# Fitting an antibody to a nucleotidyl transferase domain

The surface this antibody covers is mostly helical. One stretch mixes charged side chains with greasy ones, and a second carries a tryptophan and an arginine before running into a loop. It belongs to a polymerase nucleotidyl transferase domain-containing protein from the TACK group of archaea.

Target sequence: MVNYDYLIKDARMRQDVFKKLDKYLRIIKEVVRSIDPDAEVYLFGSVAENRYALSSDIDVLVITNADPGIVLEKLWRAGIGPPFEVHIRMPNELVYYERFSN

Starting antibody Fv: VH: EVQLVQSGAEVKKPGSSVKVSCKASGGDFDDYAISWVRQAPGQGLEWMGGILPFIDKTNYAQKFQGRVTITADESTSTAYMELSSLRSEDTAVYYCARGLISDLPNLDSWGQGTLVTVSS VL: NFMLTQPHSVSESPGKTVTISCTRSSGSITSDDVYWYQQRPGSAPTTVIYKNNKRPSGVPDRFSGSIDSSSNSASLTISGLKTEDEADYYCQSVDSSSNNLVFGGGTKLTVL

Predicted complex (target, then binder):
Amino acid sequence: MVNYDYLIKDARMRQDVFKKLDKYLRIIKEVVRSIDPDAEVYLFGSVAENRYALSSDIDVLVITNADPGIVLEKLWRAGIGPPFEVHIRMPNELVYYERFSN
Amino acid sequence: EVQLVQSGAEVKKPGSSVKVSCKASGGDFDDYAISWVRQAPGQGLEWMGGILPFIDKTNYAQKFQGRVTITADESTSTAYMELSSLRSEDTAVYYCARGLISDLPNLDSWGQGTLVTVSS
Amino acid sequence: NFMLTQPHSVSESPGKTVTISCTRSSGSITSDDVYWYQQRPGSAPTTVIYKNNKRPSGVPDRFSGSIDSSSNSASLTISGLKTEDEADYYCQSVDSSSNNLVFGGGTKLTVL
């Protein structure tokens, strides 16, 4: 019999993240704004369009002039990792993104 | 005002374990990281480890890896630190401290400290 | 982990200015923010400087923090010294490779 304990533990971890998504997004927003008070945070991709599966990445767009390395490190320190995919972009790059939630 | 209230002083024998509690009030418990920091008599502050209660993620200083266990109970807003295989060198005041996870590594509030005495 | 080195003790007269250094042994002092704590005898530490140079509400403006990248150090400066400033002072940062908090060894400030 194939042991699926690893797959079950991963699925439970991801399910918990999706259940608490609003809190994670508030944490991301607070972390980013602690670095750049004018930063904007948007949810996009399949999760923003409510088409996600449990295996989906959670795509987050951060608009900031702050150094991407610093932003990503602080997010990691605050517990923000998979399934989140965080994209750091300058304000002049915002035109390329259509669906945003702040 | 934010308060961190720790359990009372303990006297322990070598080889035993101690579990210190830290009850937090003020703010959302899940917004904070809790660190444990000890101070031996006449010595400096020594970080032991910490926890992000929201995601149940722990991090330990290598010196204490394998002897320390840090846990949290969101329903009671309480963090715990358990140190096993106690030695006389573990005699210290044990502090819990917290900071917003958006503002790590800031420790903006400290408990009153718990004296743990390890004597034969 | 890197180390944060502080002088063991400093002393100065009331009304004067003292500076407590905090030197990082490896990597840049600018990689991570530096925090300063005051600890009076028998009491828990309290924050006097956060994020290198900011003061929490209630901390007098005679407390200031600075960073000097050329000496790879942070400094806590206390001007207009008062006898109530007599305490132990600790700097603190984080080692981003391990996510460990790192404290300096502490400095006993005596106000004579």

Every structure and binding outcome here comes from computation, and none has been measured in an experiment. Each variant is built on the running best and compared with it. Residues are numbered sequentially along each chain, not by an antibody scheme.

## 1. Light-chain Val94 to Tyr

Light-chain Val94, in the CDR-L3 loop, only grazes target Arg77. With Tyr in its place, predicted affinity improves, and the variant becomes the running best.

The ring rests against target Arg77, which also gains a backbone hydrogen bond with heavy-chain Leu104. An aromatic face probably suits arginine's flat, charged tip better than the short valine does.

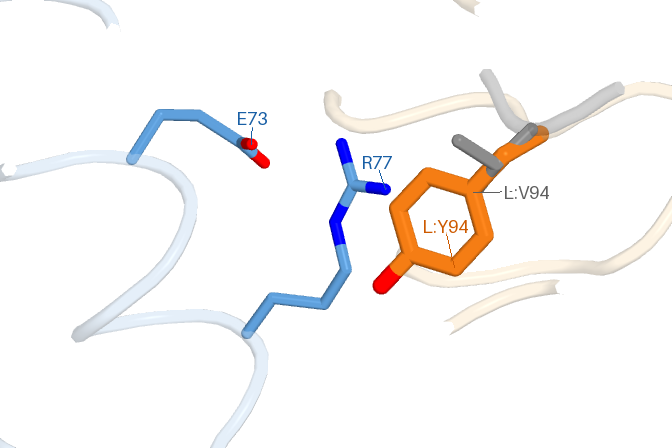
Light-chain Val94 to Tyr, with the old side chain gray, the new one orange, and target Glu73 and Arg77 blue. Here and below, any dashes link polar atoms that lie close in one sampled model; the description keeps to bonds found in a majority of the models.

## 2. Heavy-chain Phe54 to Tyr

Heavy-chain Phe54, in CDR-H2, lies against target Lys20, Lys23, Tyr24 and Ile27. When you put Tyr here, predicted affinity falls, so the running best stands.

Of that packing, only target Ile27 remains. The tyrosine hydrogen-bonds to the backbone of target Ala78, while target Lys23 trades its salt bridges with heavy-chain Asp28 and Asp31 for one with heavy-chain Glu74. In this setting, accommodating the hydroxyl seems to cost more than it returns.

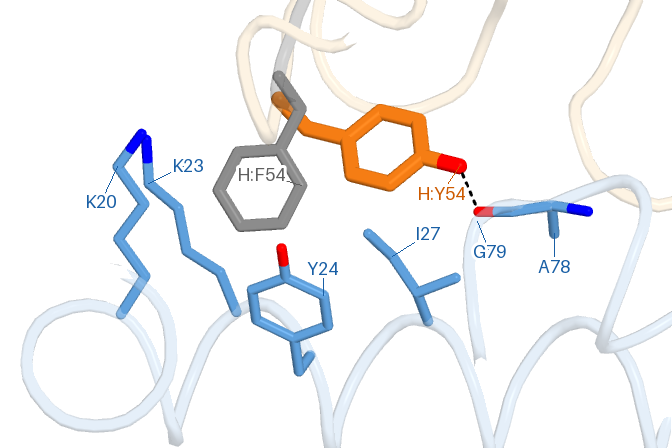
Heavy-chain Phe54 to Tyr, with target Lys20, Lys23, Tyr24, Ile27 and Ala78.

## 3. Heavy-chain Ser102 to Lys and Leu104 to Asp

In CDR-H3, heavy-chain Ser102 touches target Glu30 and Val31 and makes a backbone hydrogen bond with target Ser34. Heavy-chain Leu104 both leans on and hydrogen-bonds to target Arg77. Taken as a whole, the variant is predicted to bind less tightly than the running best and is set aside.

The modelled complex is too uncertain to supply an explanation, and neither new charge can be singled out.

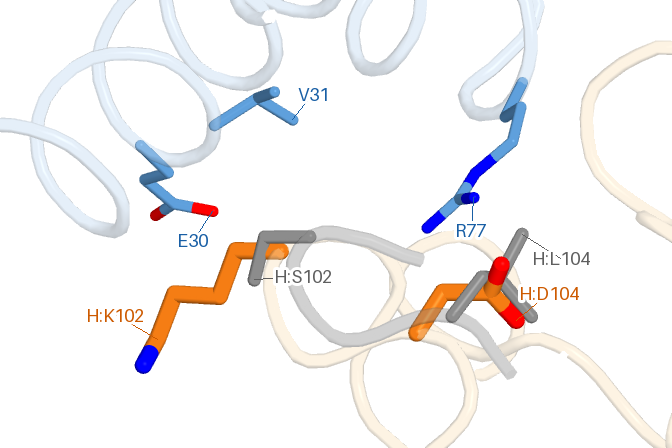
Heavy-chain Ser102 to Lys and Leu104 to Asp, with target Glu30, Val31 and Arg77.

## 4. Heavy-chain Lys57 to Met

Heavy-chain Lys57, in CDR-H2, just brushes target Trp76. Met is expected to leave the binder about equally potent at binding, and it is not carried forward.

The methionine settles against target Gly79, but that contact apparently adds little.

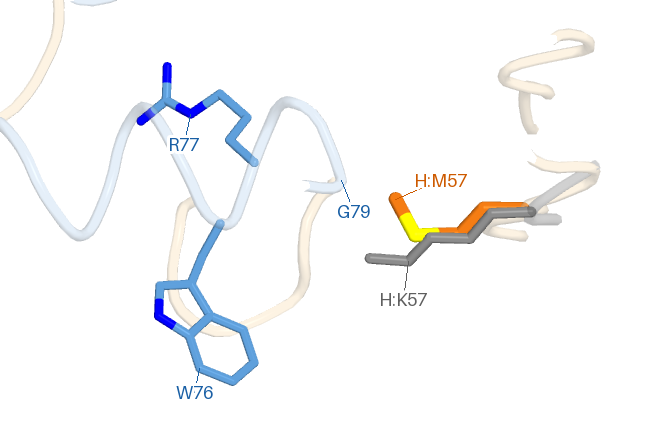
Heavy-chain Lys57 to Met, with target Trp76, Arg77 and Gly79.

## 5. Heavy-chain Ile55 to Asn and Leu104 to Pro, light-chain Lys51 to Arg

Heavy-chain Ile55, in CDR-H2, sits against target Tyr24 and Gly79, and heavy-chain Leu104 holds target Arg77. Light-chain Lys51, in CDR-L2, hardly reaches target Ser34. Against the running best, this variant loses on predicted affinity and is dropped.

Each new residue makes only glancing contact, and heavy-chain Phe54 loses some packing. Proline is a plausible culprit, since it restricts the backbone and gives up the hold on target Arg77, but its effect is not isolated.

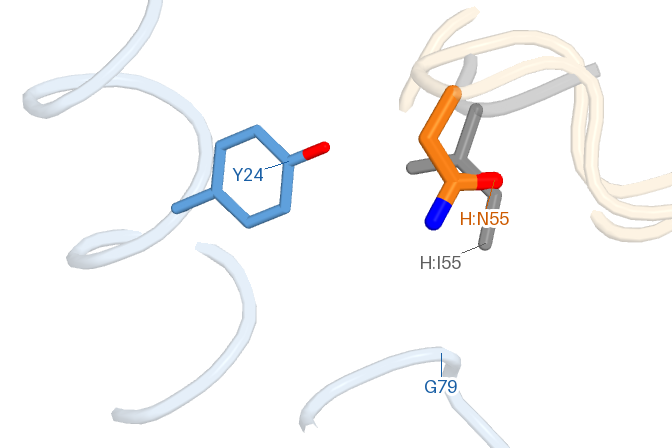
Heavy-chain Ile55 to Asn, with target Tyr24 and Gly79.

## 6. Heavy-chain Pro105 to Asp

Heavy-chain Pro105, in CDR-H3, skims target Arg77. If Asp is engineered in here, the target is predicted to find the antibody a tighter partner. This is the new running best.

The aspartate forms a salt bridge with target Arg77. That charge pairing likely outweighs losses elsewhere, including the packing of heavy-chain Ser102 against target Glu30 and Val31.

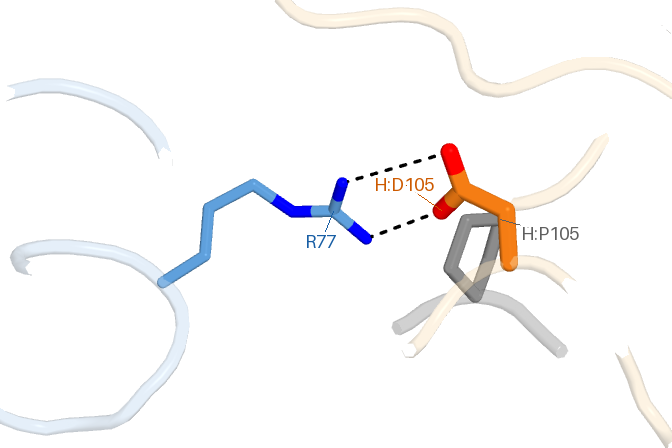
Heavy-chain Pro105 to Asp, with target Arg77.

## 7. Heavy-chain Ile101 to Lys

Heavy-chain Ile101, in CDR-H3, nestles against target Ile27 and Glu30. With Lys, predicted affinity is severely compromised, so the isoleucine stays.

No reliable binding arrangement emerges. One reasonable guess is that this partly greasy spot cannot repay the cost of stripping water from a charge, even with a glutamate nearby.

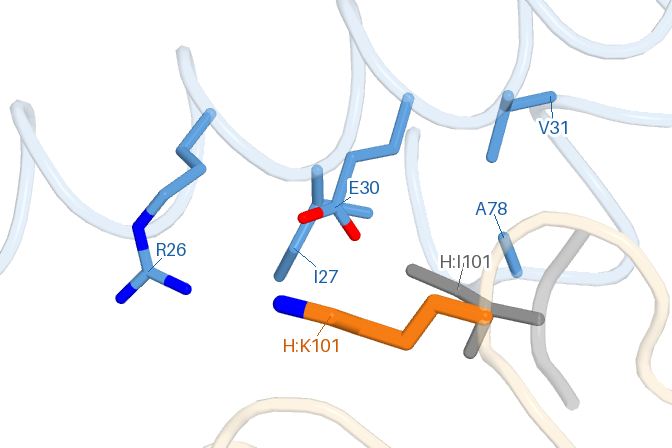
Heavy-chain Ile101 to Lys, with target Ile27, Glu30, Val31 and Ala78.

## 8. Heavy-chain Phe54 to Ser

Heavy-chain Phe54 still covers target Lys20, Lys23, Tyr24 and Ile27. When you put in the much smaller Ser, predicted affinity roughly holds, and the running best is unchanged.

Serine scarcely meets the target, but its neighbours adjust. Heavy-chain Ile55 shifts onto target Ile27, and heavy-chain Lys57 takes over target Gly79, which may compensate for the missing ring.

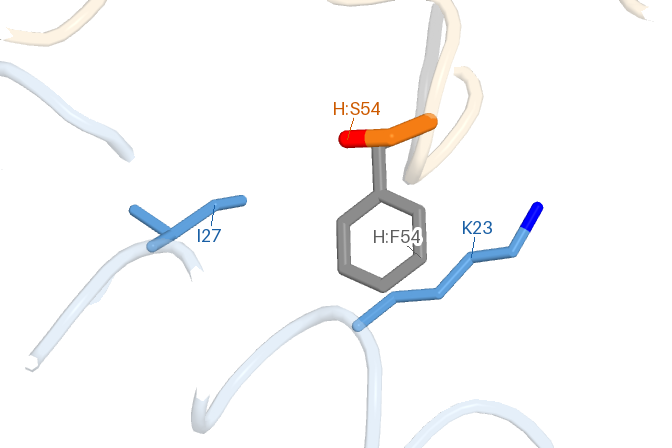
Heavy-chain Phe54 to Ser, with the old binder overlaid on the new pose beside target Lys23 and Ile27.

## 9. Light-chain Tyr94 to Ala

Light-chain Tyr94 rests against target Arg77. Taken alone, the Ala substitution is expected to bind less tightly than the running best, and Tyr is retained.

Alanine can hardly reach the arginine. Light-chain Ser96 and Asn99 pick up contacts with it, but these apparently cannot replace a broad ring.

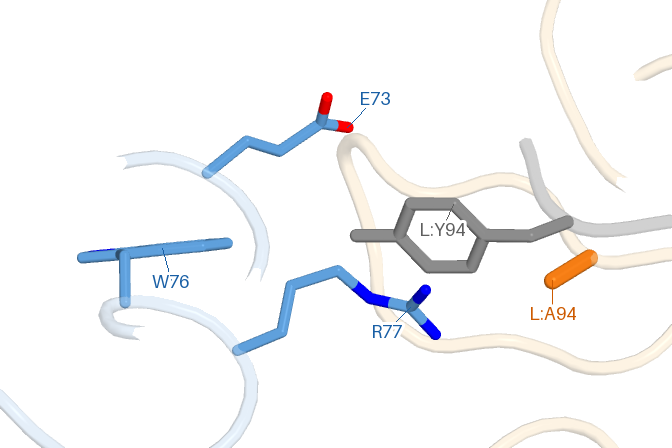
Light-chain Tyr94 to Ala, with target Glu73, Trp76 and Arg77.

## 10. Heavy-chain Ile55 to Asn and Ser102 to Thr

Heavy-chain Ile55 contacts target Tyr24 and Gly79, while heavy-chain Ser102 now has only its backbone hydrogen bond with target Ser34. Together, the substitutions are predicted to render the antibody a more potent binder, and both are carried forward.

Threonine fits against target Glu30 and Ser34, perhaps helped by its extra methyl group. Asparagine makes little contact, but target Lys20 gains a backbone hydrogen bond with heavy-chain Phe54 and a salt bridge with heavy-chain Glu74, in the framework. Either substitution, or both, could be responsible.

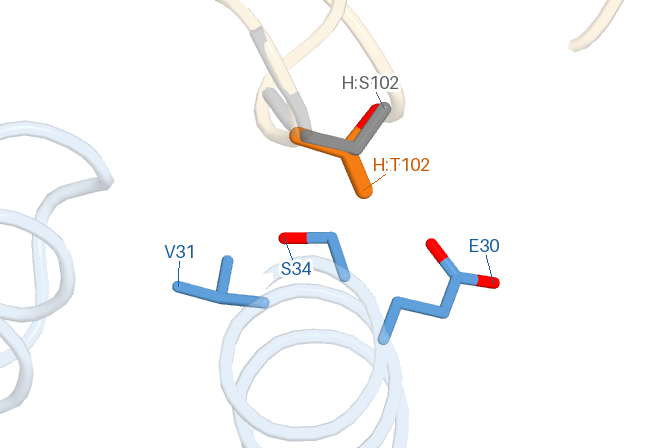
Heavy-chain Ser102 to Thr, with target Glu30, Val31 and Ser34.

## 11. Heavy-chain Asp31 to Leu and Phe54 to Tyr, light-chain Asn99 to Asp

Heavy-chain Asp31, in CDR-H1, pairs with target Arg26 but sits near the like charge of target Glu30. Heavy-chain Phe54 contacts target Lys20, Tyr24 and Ile27, and light-chain Asn99, in CDR-L3, touches target Trp76. The variant wins on predicted affinity and replaces the running best.

Leucine lies against target Glu30, probably relieving repulsion, and the new aspartate stays on target Trp76. Tyrosine again bonds to the backbone of target Ala78, this time while packing against target Lys23, Tyr24 and Ile27. Its changed neighbours may suit it better than in variant 2, or the other substitutions may mask a cost.

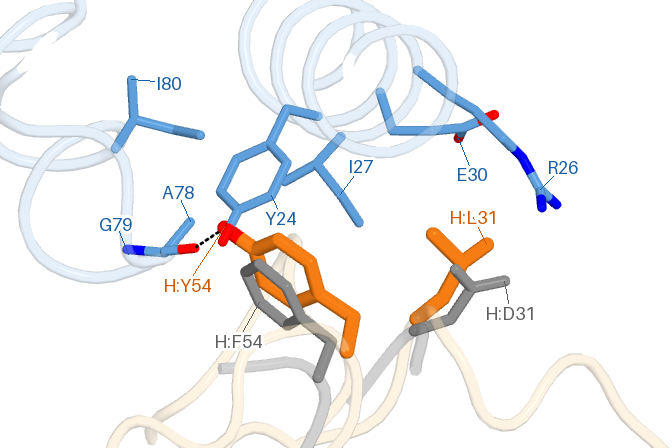
Heavy-chain Phe54 to Tyr and Asp31 to Leu, with target Tyr24, Arg26, Ile27, Glu30 and Ala78.

## 12. Heavy-chain Asp30 to Tyr, light-chain Tyr94 to Gln and Asp99 to Trp

Heavy-chain Asp30, in CDR-H1, forms a salt bridge with target Lys23. Light-chain Tyr94 and Asp99 meet target Arg77 and Trp76, respectively. If these substitutions are engineered in, the target is expected to find a looser partner, so none is kept.

The new tyrosine spreads over target Lys23, Arg26 and Ile27, but both light-chain replacements merely graze target Arg77. Losing the ring beside that arginine may hurt, as in variant 9, and so may the lost salt bridge.

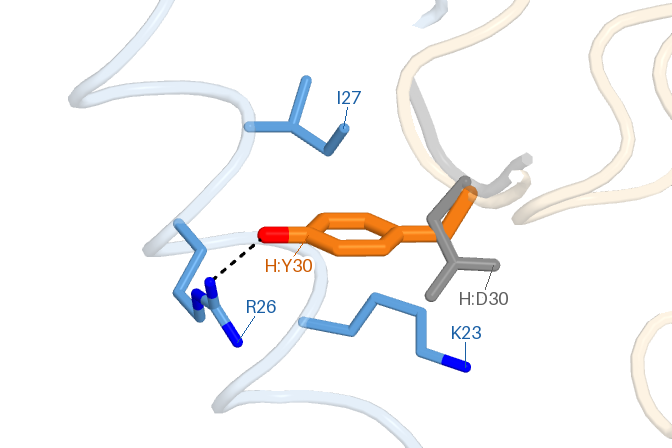
Heavy-chain Asp30 to Tyr, with target Lys23, Arg26 and Ile27.

## 13. Heavy-chain Leu52 to Ala

Heavy-chain Leu52, in CDR-H2, presses against target Ala78. With Ala, predicted affinity is compromised, and the leucine stays.

Alanine makes no lasting contact, and heavy-chain Asn55 and Lys57 lose their hydrogen bonds to the backbone of target Gly79 and Trp76. The leucine probably both fills space and positions its loop.

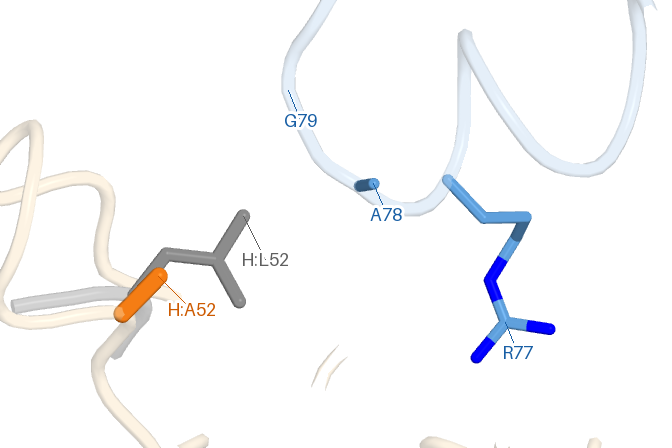
Heavy-chain Leu52 to Ala, with target Arg77, Ala78 and Gly79.

## 14. Light-chain Asp99 to Ser

Light-chain Asp99 lies against target Trp76. When you put Ser here, computed affinity stays about level, and the running best keeps Asp.

Serine has no consistent contact with the target, which suggests that this touch on the tryptophan contributes little.

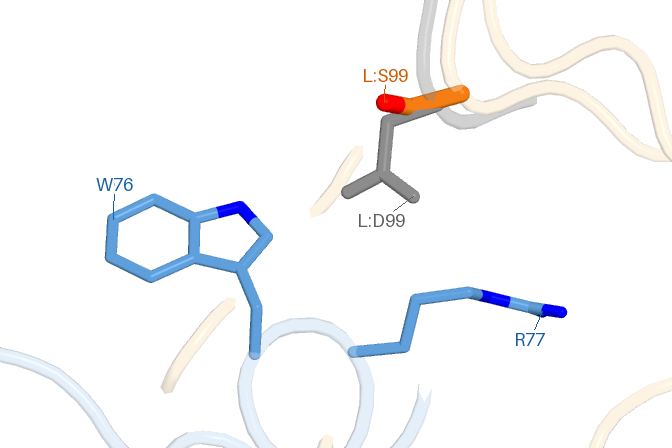
Light-chain Asp99 to Ser, with target Trp76 and Arg77.

## 15. Heavy-chain Lys57 to Ile

Heavy-chain Lys57 now hydrogen-bonds to the backbone of target Trp76. Taken alone, the Ile variant is predicted to bind about as tightly as the running best, and it is not adopted.

Isoleucine exchanges that bond for packing against target Gly79. Together with the methionine result, this points to a tolerant position.

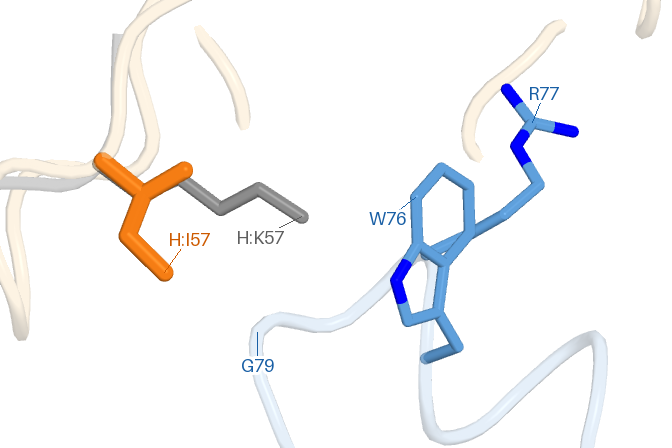
Heavy-chain Lys57 to Ile, with target Trp76, Arg77 and Gly79.

## The resulting design

The overall best is variant 11, predicted to bind far better than the start, with a confidently modelled interface. It carries heavy-chain Asp31 to Leu, Phe54 to Tyr, Ile55 to Asn, Ser102 to Thr and Pro105 to Asp, plus light-chain Val94 to Tyr and Asn99 to Asp.

Final sequence: VH: EVQLVQSGAEVKKPGSSVKVSCKASGGDFDLYAISWVRQAPGQGLEWMGGILPYNDKTNYAQKFQGRVTITADESTSTAYMELSSLRSEDTAVYYCARGLITDLDNLDSWGQGTLVTVSS VL: NFMLTQPHSVSESPGKTVTISCTRSSGSITSDDVYWYQQRPGSAPTTVIYKNNKRPSGVPDRFSGSIDSSSNSASLTISGLKTEDEADYYCQSYDSSSDNLVFGGGTKLTVL

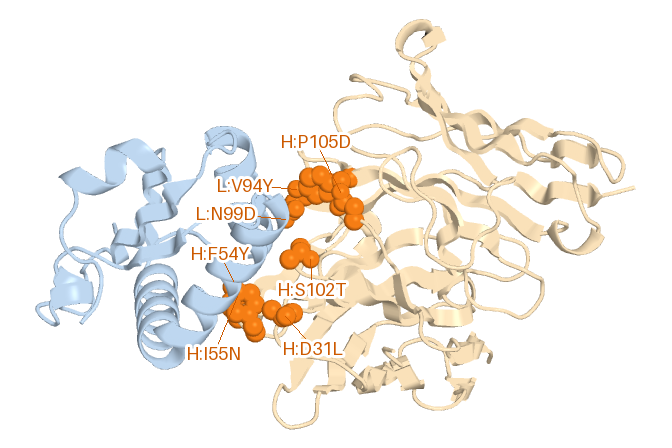
The final complex, with the target pale blue, the binder pale orange and side chains that differ from the start as orange spheres.

## What this target wants from a binder

The predictions most clearly favor surrounding target Arg77 with an aromatic ring at light-chain position 94 and a negative charge at heavy-chain position 105. They also favor keeping the hydrophobic heavy-chain Leu52 and Ile101, which end up around target Ala78.

Support for heavy-chain Leu31, Tyr54, Asn55, Thr102 and Leu104 comes only from combined substitutions, and tyrosine alone at that 54 position is unfavorable in an earlier setting. Acidic heavy-chain residues at 28, 30 and 74 complement target Lys20, Lys23 and Arg26, though none is tested singly. Heavy-chain position 57 and light-chain position 99 look more forgiving.

The predictions argue against small side chains at light-chain 94 or heavy-chain 52 and, more tentatively, against Asp or Pro at heavy-chain 104. Above all, they disfavor lysine in place of heavy-chain Ile101.